Changing a minibinder against a sponge GST-domain protein

A tryptophan sits between two serines in a loop of the target, a GST N-terminal domain-containing protein from Demospongiae. That loop and the neighbouring helices form the site, which an 89-residue minibinder faces with its second and third helices.

Target sequence: MALKREYKFYVKASPDGRGLGDCPFTHRANIGLKAKGVTDVSLVLIDLSNKPEWYKKLNPAGSVPALQYDDEIITDSYKILEYLDETYPEPPLNPPNNKEAEEATGQIFGAFSAWIKNTDDSKDSELKEAFEAELEKINNYMGRHSWSMLCSDSWSFADCVLAPRLYHIQTVAEDFKGYTRLNEYYNLKQYMDTVFLSEEFVSTCYPREYILKGWAKYRK

Starting binder: MTEEEFIKKIKELEEALKEVEEALKRGDIEALKEILKALQRVHIDAIRAERIMYRENGSISEEGQKLIEELFEKIKELVLEAREARKKS

Modelled complex:
């Protein structure tokens, strides 16, 4: 019988204030909540452009996501995942091979961001190649195993981290750069089809247009 | 896994999808959550079979490839239909 707690989950509000915004860190923790089957969760939407004074008193950093229960608040998305896995052991999110999966996949978002944010045309090709090297690394990691996800056929911490990042990468690369070559990385494509269609991802997701709006200042 | 075993597995998954599709067409709102779980299971099983074939044999026959690609497209179609039906209920 699982420990029952009532949670408040403070998350980035969408641009219209009515739903989930495009925060990959919020999405990561939210997937964790869903994967653990935690149901007594009240979403509290925080307008990051106009943070309520009561929220700044509760969480002086004003950051999202934050998970609150009883007199405790956790303000780091990865620590939220660790808390969930320690508190609700089944299903486990941190199998022994999770570290290997994180090492194989952990550099993709930084490489992508560097390419997209770059304003020096002479560096574009080099940064794109670095991003593509990380895509190949992930694709090869996935091809070495017969699992549908990074560590098994079930969610792991590595999946919670990677899936929202890939959703942003796919959305932004296609729109900003016309880059559709993610589909040429066959194992990665199958992975995205698996996770983007899953209940854990879809029920915690937000429209691609919010992602585009959030990245818009880097469009060139 | 042999090519024959792979094709047999994909056809079994196709039959499982027909049962799910029939349940979805009946409009059984109470079953939508279980329908989505079944679709996810079929998808996972298909991916696993495909990766085993590539890892052990280096390729899949043209027939096997067509069958599994059709299966993947059908799964996506049914997931989207089930999610749409769930939103309207």
């Amino acid at each position: 019988m699982a420990l029952k707690r009532e949670y408040k989950f403070y998350v980035k509000a969408s641009p219209d204030g009515r739903g989930l915004g495009d925060c990959p860190f919020t999405h990561r923790a939210n997937i964790g909540l869903k994967a653990k089957g935690v149901t007594d969760v009240s979403l509290v939407l925080i307008d990051l452009s106009n943070k309520p004074e009561w929220y700044k008193k509760l969480n002086p950093a004003g950051s999202v996501p934050a998970l609150q229960y009883d007199d405790e608040i956790i303000t780091d998305s990865y620590k939220i995942l660790e808390y969930l896995d320690e508190t609700y052991p089944e299903p486990p999110l941190n199998p022994p091979n999770n570290k290997e999966a994180e090492e194989a996949t952990g550099q993709i978002f930084g490489a992508f961001s560097a390419w997209i944010k770059n304003t020096d045309d002479s560096k574009d090709s080099e940064l794109k190649e670095a991003f593509e090297a990380e895509l190949e690394k992930i694709n090869n990691y996935m091809g070495r195993h017969s699992w549908s996800m990074l560590c098994s056929d079930s969610w792991s911490f590595a999946d919670c981290v990677l899936a929202p990042r890939l959703y942003h990468i796919q959305t932004v690369a296609e729109d900003f750069k016309g880059y559709t070559r993610l589909n040429e990385y066959y194992n990665l494509k199958q992975y995205m089809d698996t996770v983007f269609l899953s209940e854990e991802f879809v029920s915690t997701c937000y429209p691609r247009e919010y992602i585009l709006k959030g990245w818009a200042k880097y469009r060139k | 896994m042999t090519e024959e075993e792979f094709i047999k597995k994909i056809k079994e998954l196709e039959e499982a999808l027909k049962e799910v599709e029939e349940a979805l067409k009946r409009g059984d709102i109470e079953a939508l959550k279980e329908i989505l779980k079944a679709l996810q299971r079929v998808h996972i099983d298909a991916i696993r079979a495909e990766r085993i074939m590539y890892r052990e044999n280096g390729s899949i026959s043209e027939e096997g490839q067509k069958l599994i690609e059709e299966l993947f497209e059908k799964i996506k179609e049914l997931v989207l239909e089930a999610r749409e039906a769930r939103k309207k209920s």

All structures and outcomes here come from computation, and none from experiment. Each mutant carries one change to the binder and is compared with the parent, the best design up to that point.

1. Binder S89 is the last residue of the chain and has no steady contact with the target. What happens to predicted binding in the S89A mutant? Result: It likely stays put. Alanine makes no lasting contact either, so the lost hydroxyl probably has no role at the interface. The parent keeps S89.

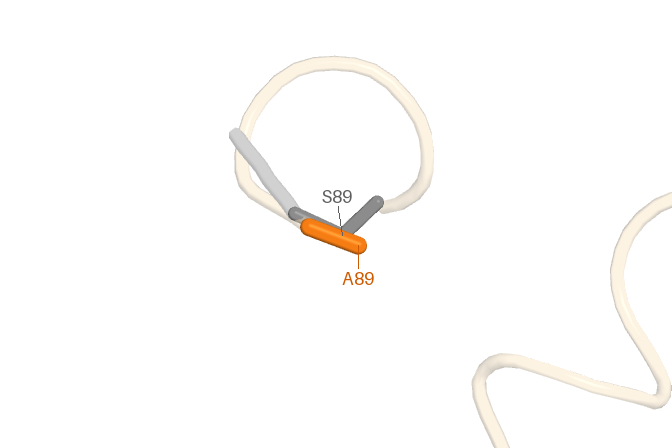
S89A, with no target residue near enough to draw; in the close-ups the old side chain is gray, the new one orange and target residues blue. The close-ups each come from a single predicted structure, whose polar contacts are dashed; a bond that most other predictions lack is treated as absent in the text.

2. R48, in the binder's second helix, forms a salt bridge with target D153. Is R48N a change to regret, going by predicted binding? Result: Probably; predicted binding gets far worse. The model finds no dependable placement for this mutant. Asparagine is short and neutral, so it presumably cannot replace arginine's reach and charge. R48 stays.

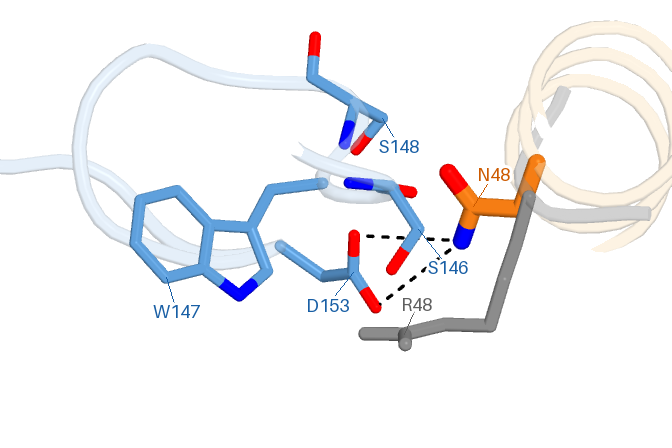
R48N beside target S146, W147, S148 and D153.

3. V79, in the binder's third helix, rests against target L197. Is the V79A mutant predicted to be a stronger binder? Result: No, it is expected to bind about as well. Alanine still touches L197, and binder H43 gains contact with target T194 and L197, which may offset the smaller side chain. The parent keeps V79.

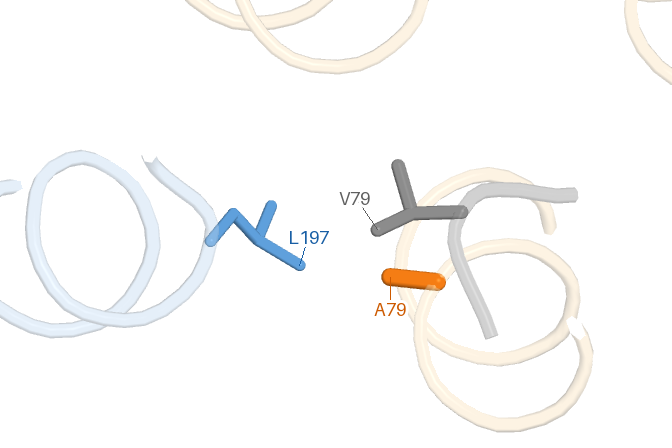
V79A beside target L197.

4. R83, one turn further along the third helix, lies against target V202. What happens to predicted binding with R83H? Result: It likely goes up, by a large margin. Histidine keeps the V202 contact and adds a hydrogen bond to the backbone of target L197. Elsewhere, binder H43 leaves target D193 and hydrogen bonds to target T194, binder E50 gains a bond to target Q190, and binder R51 loses one to the backbone of target N187. A compact ring with a polar group may fit here better than a long, flexible chain. This mutant becomes the parent.

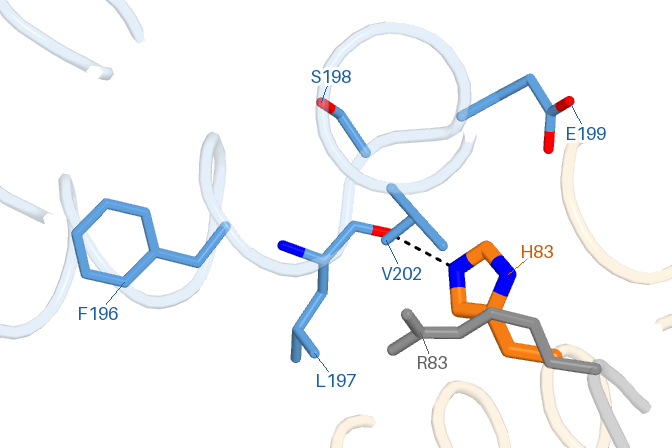
R83H beside target F196, L197, S198, E199 and V202.

5. In the new parent, binder R48 still pairs with target D153. Would the predictions make you regret ordering R48K? Result: Probably; computed binding gets far worse. Lysine keeps the salt bridge, but binder R51 loses its contact with target S146. Arginine's broader charged group may help seat the helix in this parent, though the contacts hardly explain so large a drop. R48 is retained.

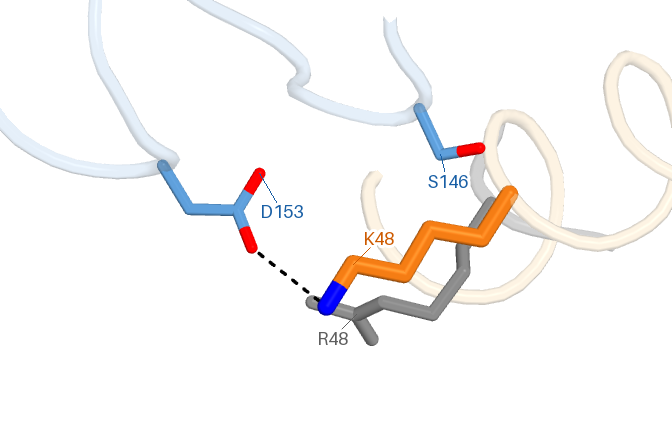
R48K beside target S146 and D153.

6. I47, in the binder's second helix, sits against S148 in the target loop. Is I47V predicted to bind more strongly? Result: No, it is predicted to be weaker. Valine touches target S148 and Q190, but binder R51 loses a hydrogen bond to the backbone of target H145. With one carbon fewer, the helix may settle differently against the loop. The parent keeps I47.

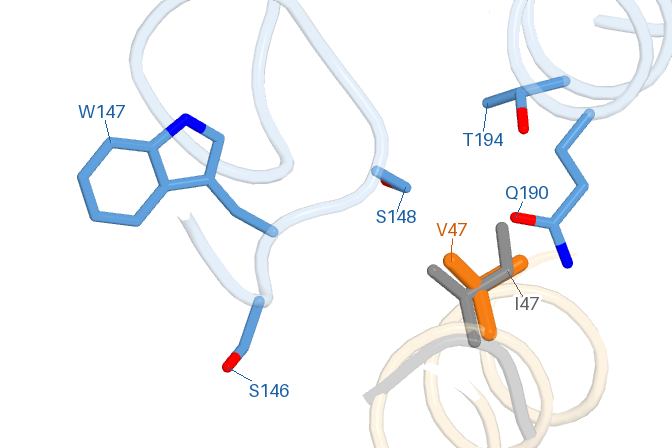
I47V beside target S146, W147, S148, Q190 and T194.

7. Binder I47, with its contact to target S148, now becomes serine. What happens to predicted binding in the I47S mutant? Result: It likely goes down sharply. No reliable bound arrangement emerges. Together with the valine result, this suggests that the position needs nonpolar bulk, which a small polar side chain cannot supply. I47 stays.

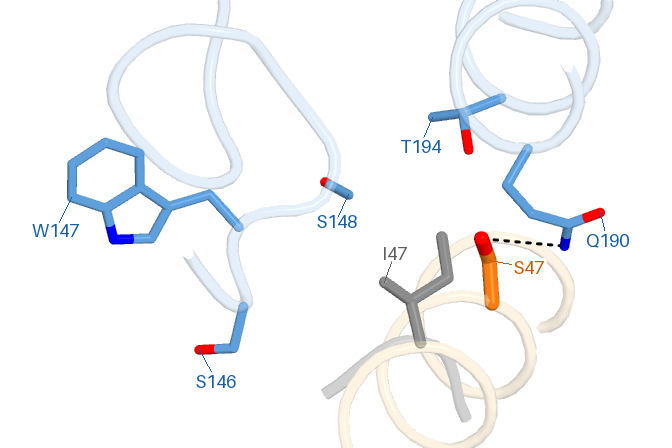
I47S beside target S146, W147, S148, Q190 and T194.

8. Binder V79 still touches target L197 in the parent carrying H83. Is V79A a change to regret here, as far as predicted binding goes? Result: Not really; predicted binding is essentially unchanged. Alanine again keeps the L197 contact. Binder H43 and K76 gain packing against target D193, while H43 loses its hydrogen bond to target T194. Valine's extra bulk appears dispensable in both parents, but the change is not carried forward.

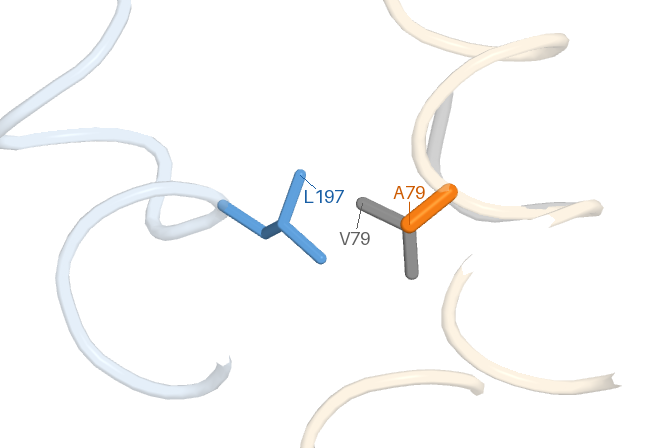
V79A beside target L197.

9. R86, late in the binder's third helix, forms a salt bridge with target E199. Is the R86S mutant a stronger binder in the model? Result: No, it is predicted to bind more weakly. Serine has no lasting target contact. It lacks both the length and the charge to pair with the glutamate, which probably accounts for the loss. R86 remains.

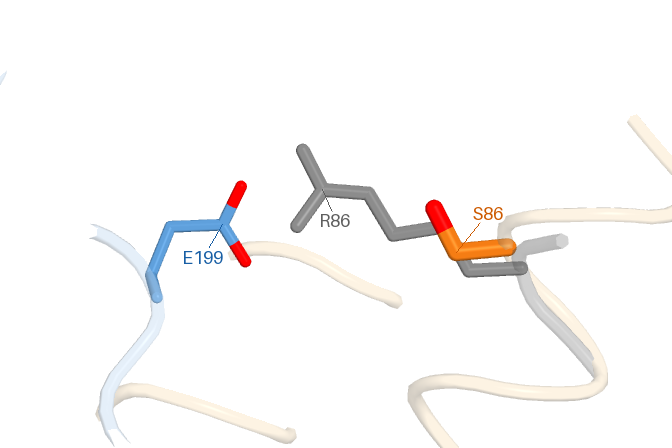
R86S beside target E199.

10. R51, in the binder's second helix, hydrogen bonds to the backbone of target M142, H145 and W147. It also bonds to target N187 and Q190 and lies against S146 and N187. What happens to predicted binding with R51K? Result: It likely goes down a long way. Lysine keeps the three backbone bonds and the S146 contact but loses N187 and Q190, and binder H43 loses its bond to target T194. A single amino group apparently cannot bridge loop and helix as arginine's flat, three-nitrogen group does. The parent keeps R51.

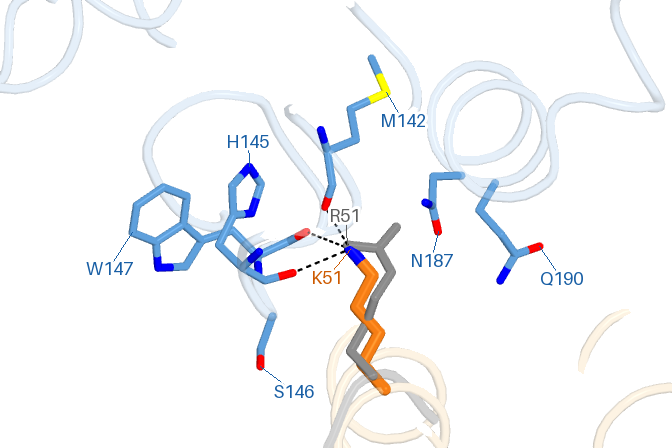
R51K beside target M142, H145, S146, W147, N187 and Q190.

11. E50, in the binder's second helix, lies against target Y186 and hydrogen bonds to both it and target Q190. Would the predictions make you regret ordering E50Y? Result: No, it improves predicted binding. Tyrosine gives up both hydrogen bonds but still packs against Y186. Binder H43 trades its bond to target T194 for one to Q190 and touches target D193, while binder I47 gains contact with Q190 and binder R51 loses its bond there. An aromatic ring may cover Y186 better than a carboxylate, which is costly to take out of water. The new parent carries E50Y/R83H.

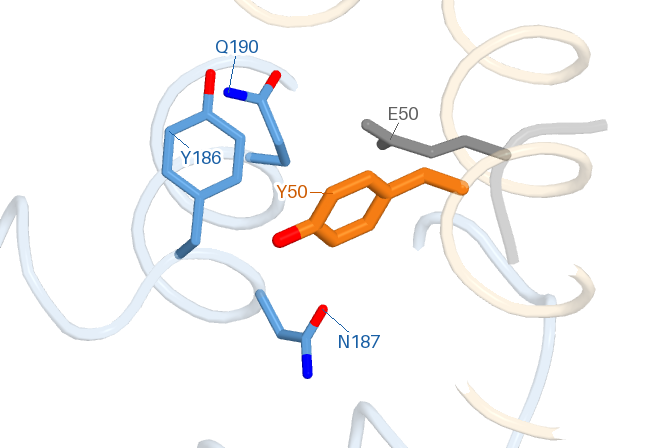
E50Y beside target Y186, N187 and Q190.

12. Binder H83 hydrogen bonds to the backbone of target L197 and touches target V202. Is H83Y predicted to be a stronger binder? Result: No, it is expected to bind about as well. Tyrosine keeps both contacts and adds a bond to the backbone of target E199, while binder H43 loses its bond to target Q190. Either polar ring seems to suit this spot. H83 stays.

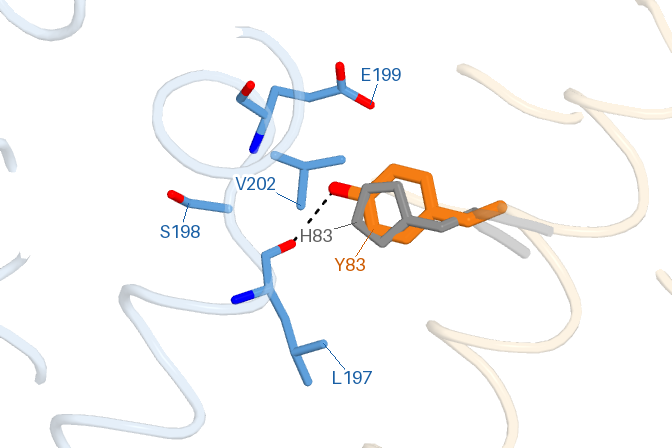
H83Y beside target L197, S198, E199 and V202.

13. Binder V79 continues to lean on target L197. What happens to predicted binding in the V79I mutant? Result: It likely stays put. Isoleucine touches the same leucine and finds no new partner. Since alanine is also tolerated, side-chain size seems to matter little within this range. The parent keeps V79.

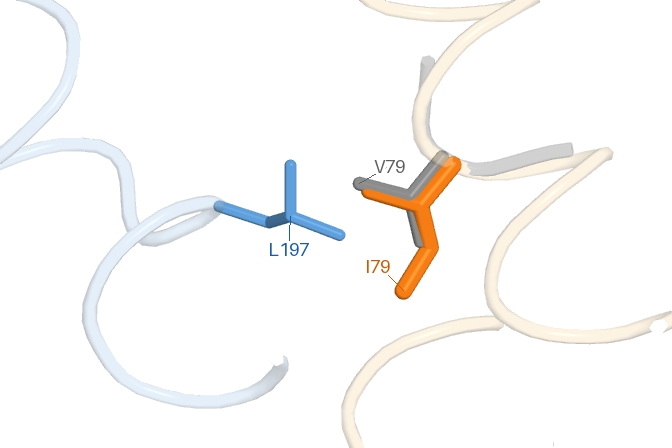
V79I beside target L197.

14. In the current parent, binder R48 only grazes target S146 and has no salt bridge to target D153. Is R48K a change to regret now, going by predicted binding? Result: Not really; predicted binding is about the same. Lysine also just brushes S146. The contrast with mutant 5 suggests that arginine matters here when it engages D153, so the cost of a change can depend on the parent. R48 is kept.

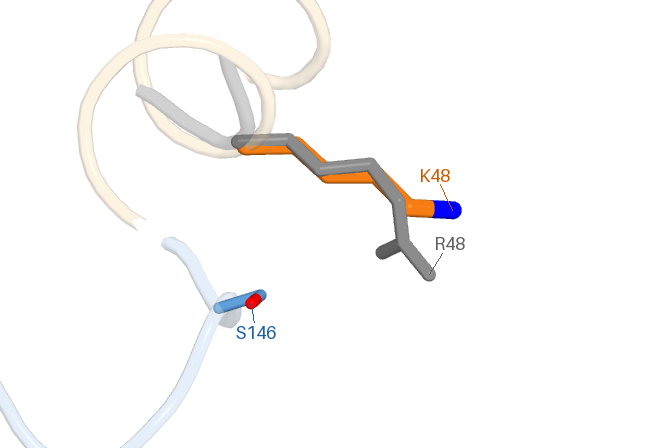
R48K beside target S146.

15. Binder R51 bonds to the backbone of target M142, H145 and W147 and to target N187, and it nestles against M142, H145, S146 and N187. Is R51M predicted to bind more strongly? Result: No, it is predicted to be far weaker. Methionine touches only S146 and N187 and makes none of the hydrogen bonds. Binder H43 and I47 also lose their contacts with target Q190, and binder R55 no longer packs against target R144. Length without hydrogen bond donors seems insufficient to hold the loop. R51 stays.

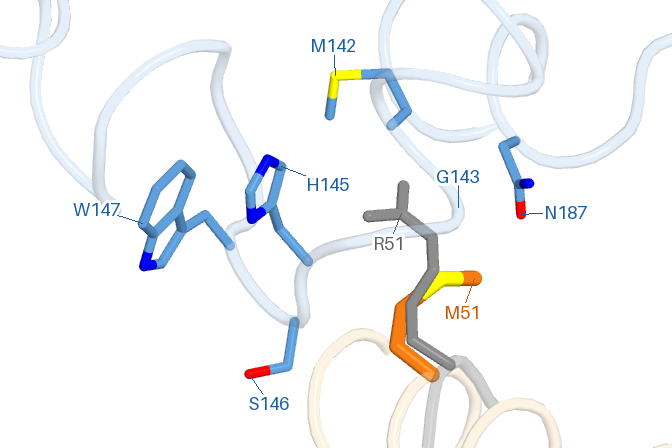
R51M beside target M142, G143, H145, S146, W147 and N187.

16. K76, in the binder's third helix, lies against target D193 and forms a salt bridge with it, close to the like charge of target K189. What happens to predicted binding with K76R? Result: It likely stays put. Arginine makes the same contacts, so the attraction and the nearby repulsion probably both persist. The parent keeps K76.

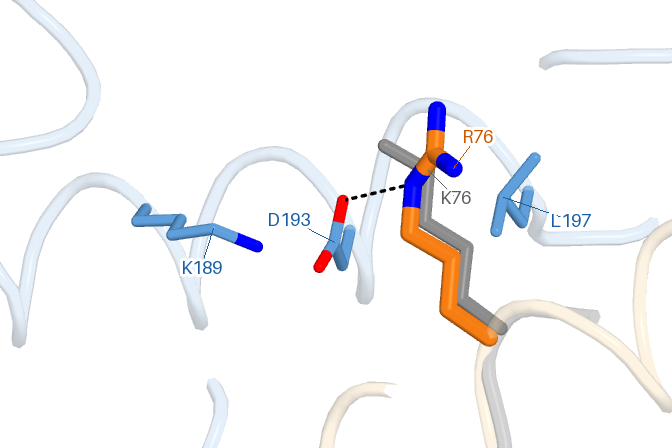
K76R beside target K189, D193 and L197.

The best design overall is E50Y/R83H. It is predicted to bind far better than the starting binder, and its modelled interface is a confident one.

Final binder: MTEEEFIKKIKELEEALKEVEEALKRGDIEALKEILKALQRVHIDAIRAYRIMYRENGSISEEGQKLIEELFEKIKELVLEAHEARKKS

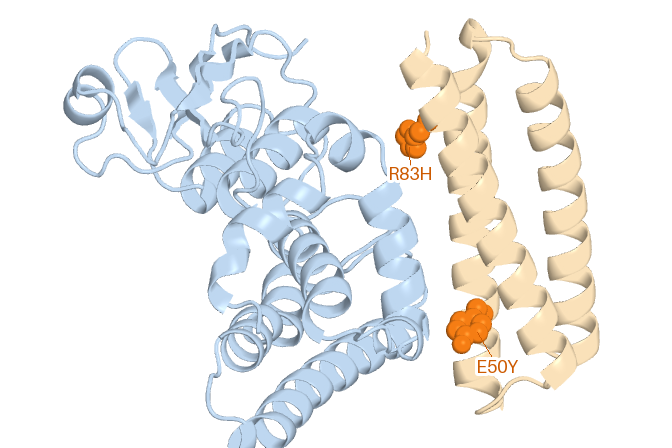
The whole final complex, with the target pale blue, the binder pale orange and the side chains that differ from the start as orange spheres.

What does this target want from a binder? At the loop, the predictions favor arginine at binder position 51, bonding to the backbone of target M142, H145 and W147 and to N187. Beside it, they favor isoleucine at 47, against target S148 and Q190. Along the target's helices, they favor tyrosine over glutamate at 50, against Y186, and histidine or tyrosine at 83, bonding to the L197 backbone and touching V202. Arginine at 86 supplies a partner for target E199.

Other binder positions look more forgiving. Position 79 accepts alanine, valine or isoleucine against target L197, position 76 accepts lysine or arginine opposite target D193, and position 89 accepts serine or alanine. Arginine is the safer choice at 48, where lysine is tolerated only in the parent that lacks the bridge to target D153. Binder H43 and R55 also contact the target, but no mutant changes them.

The predictions argue against lysine or methionine at 51, valine or serine at 47, asparagine at 48 and serine at 86.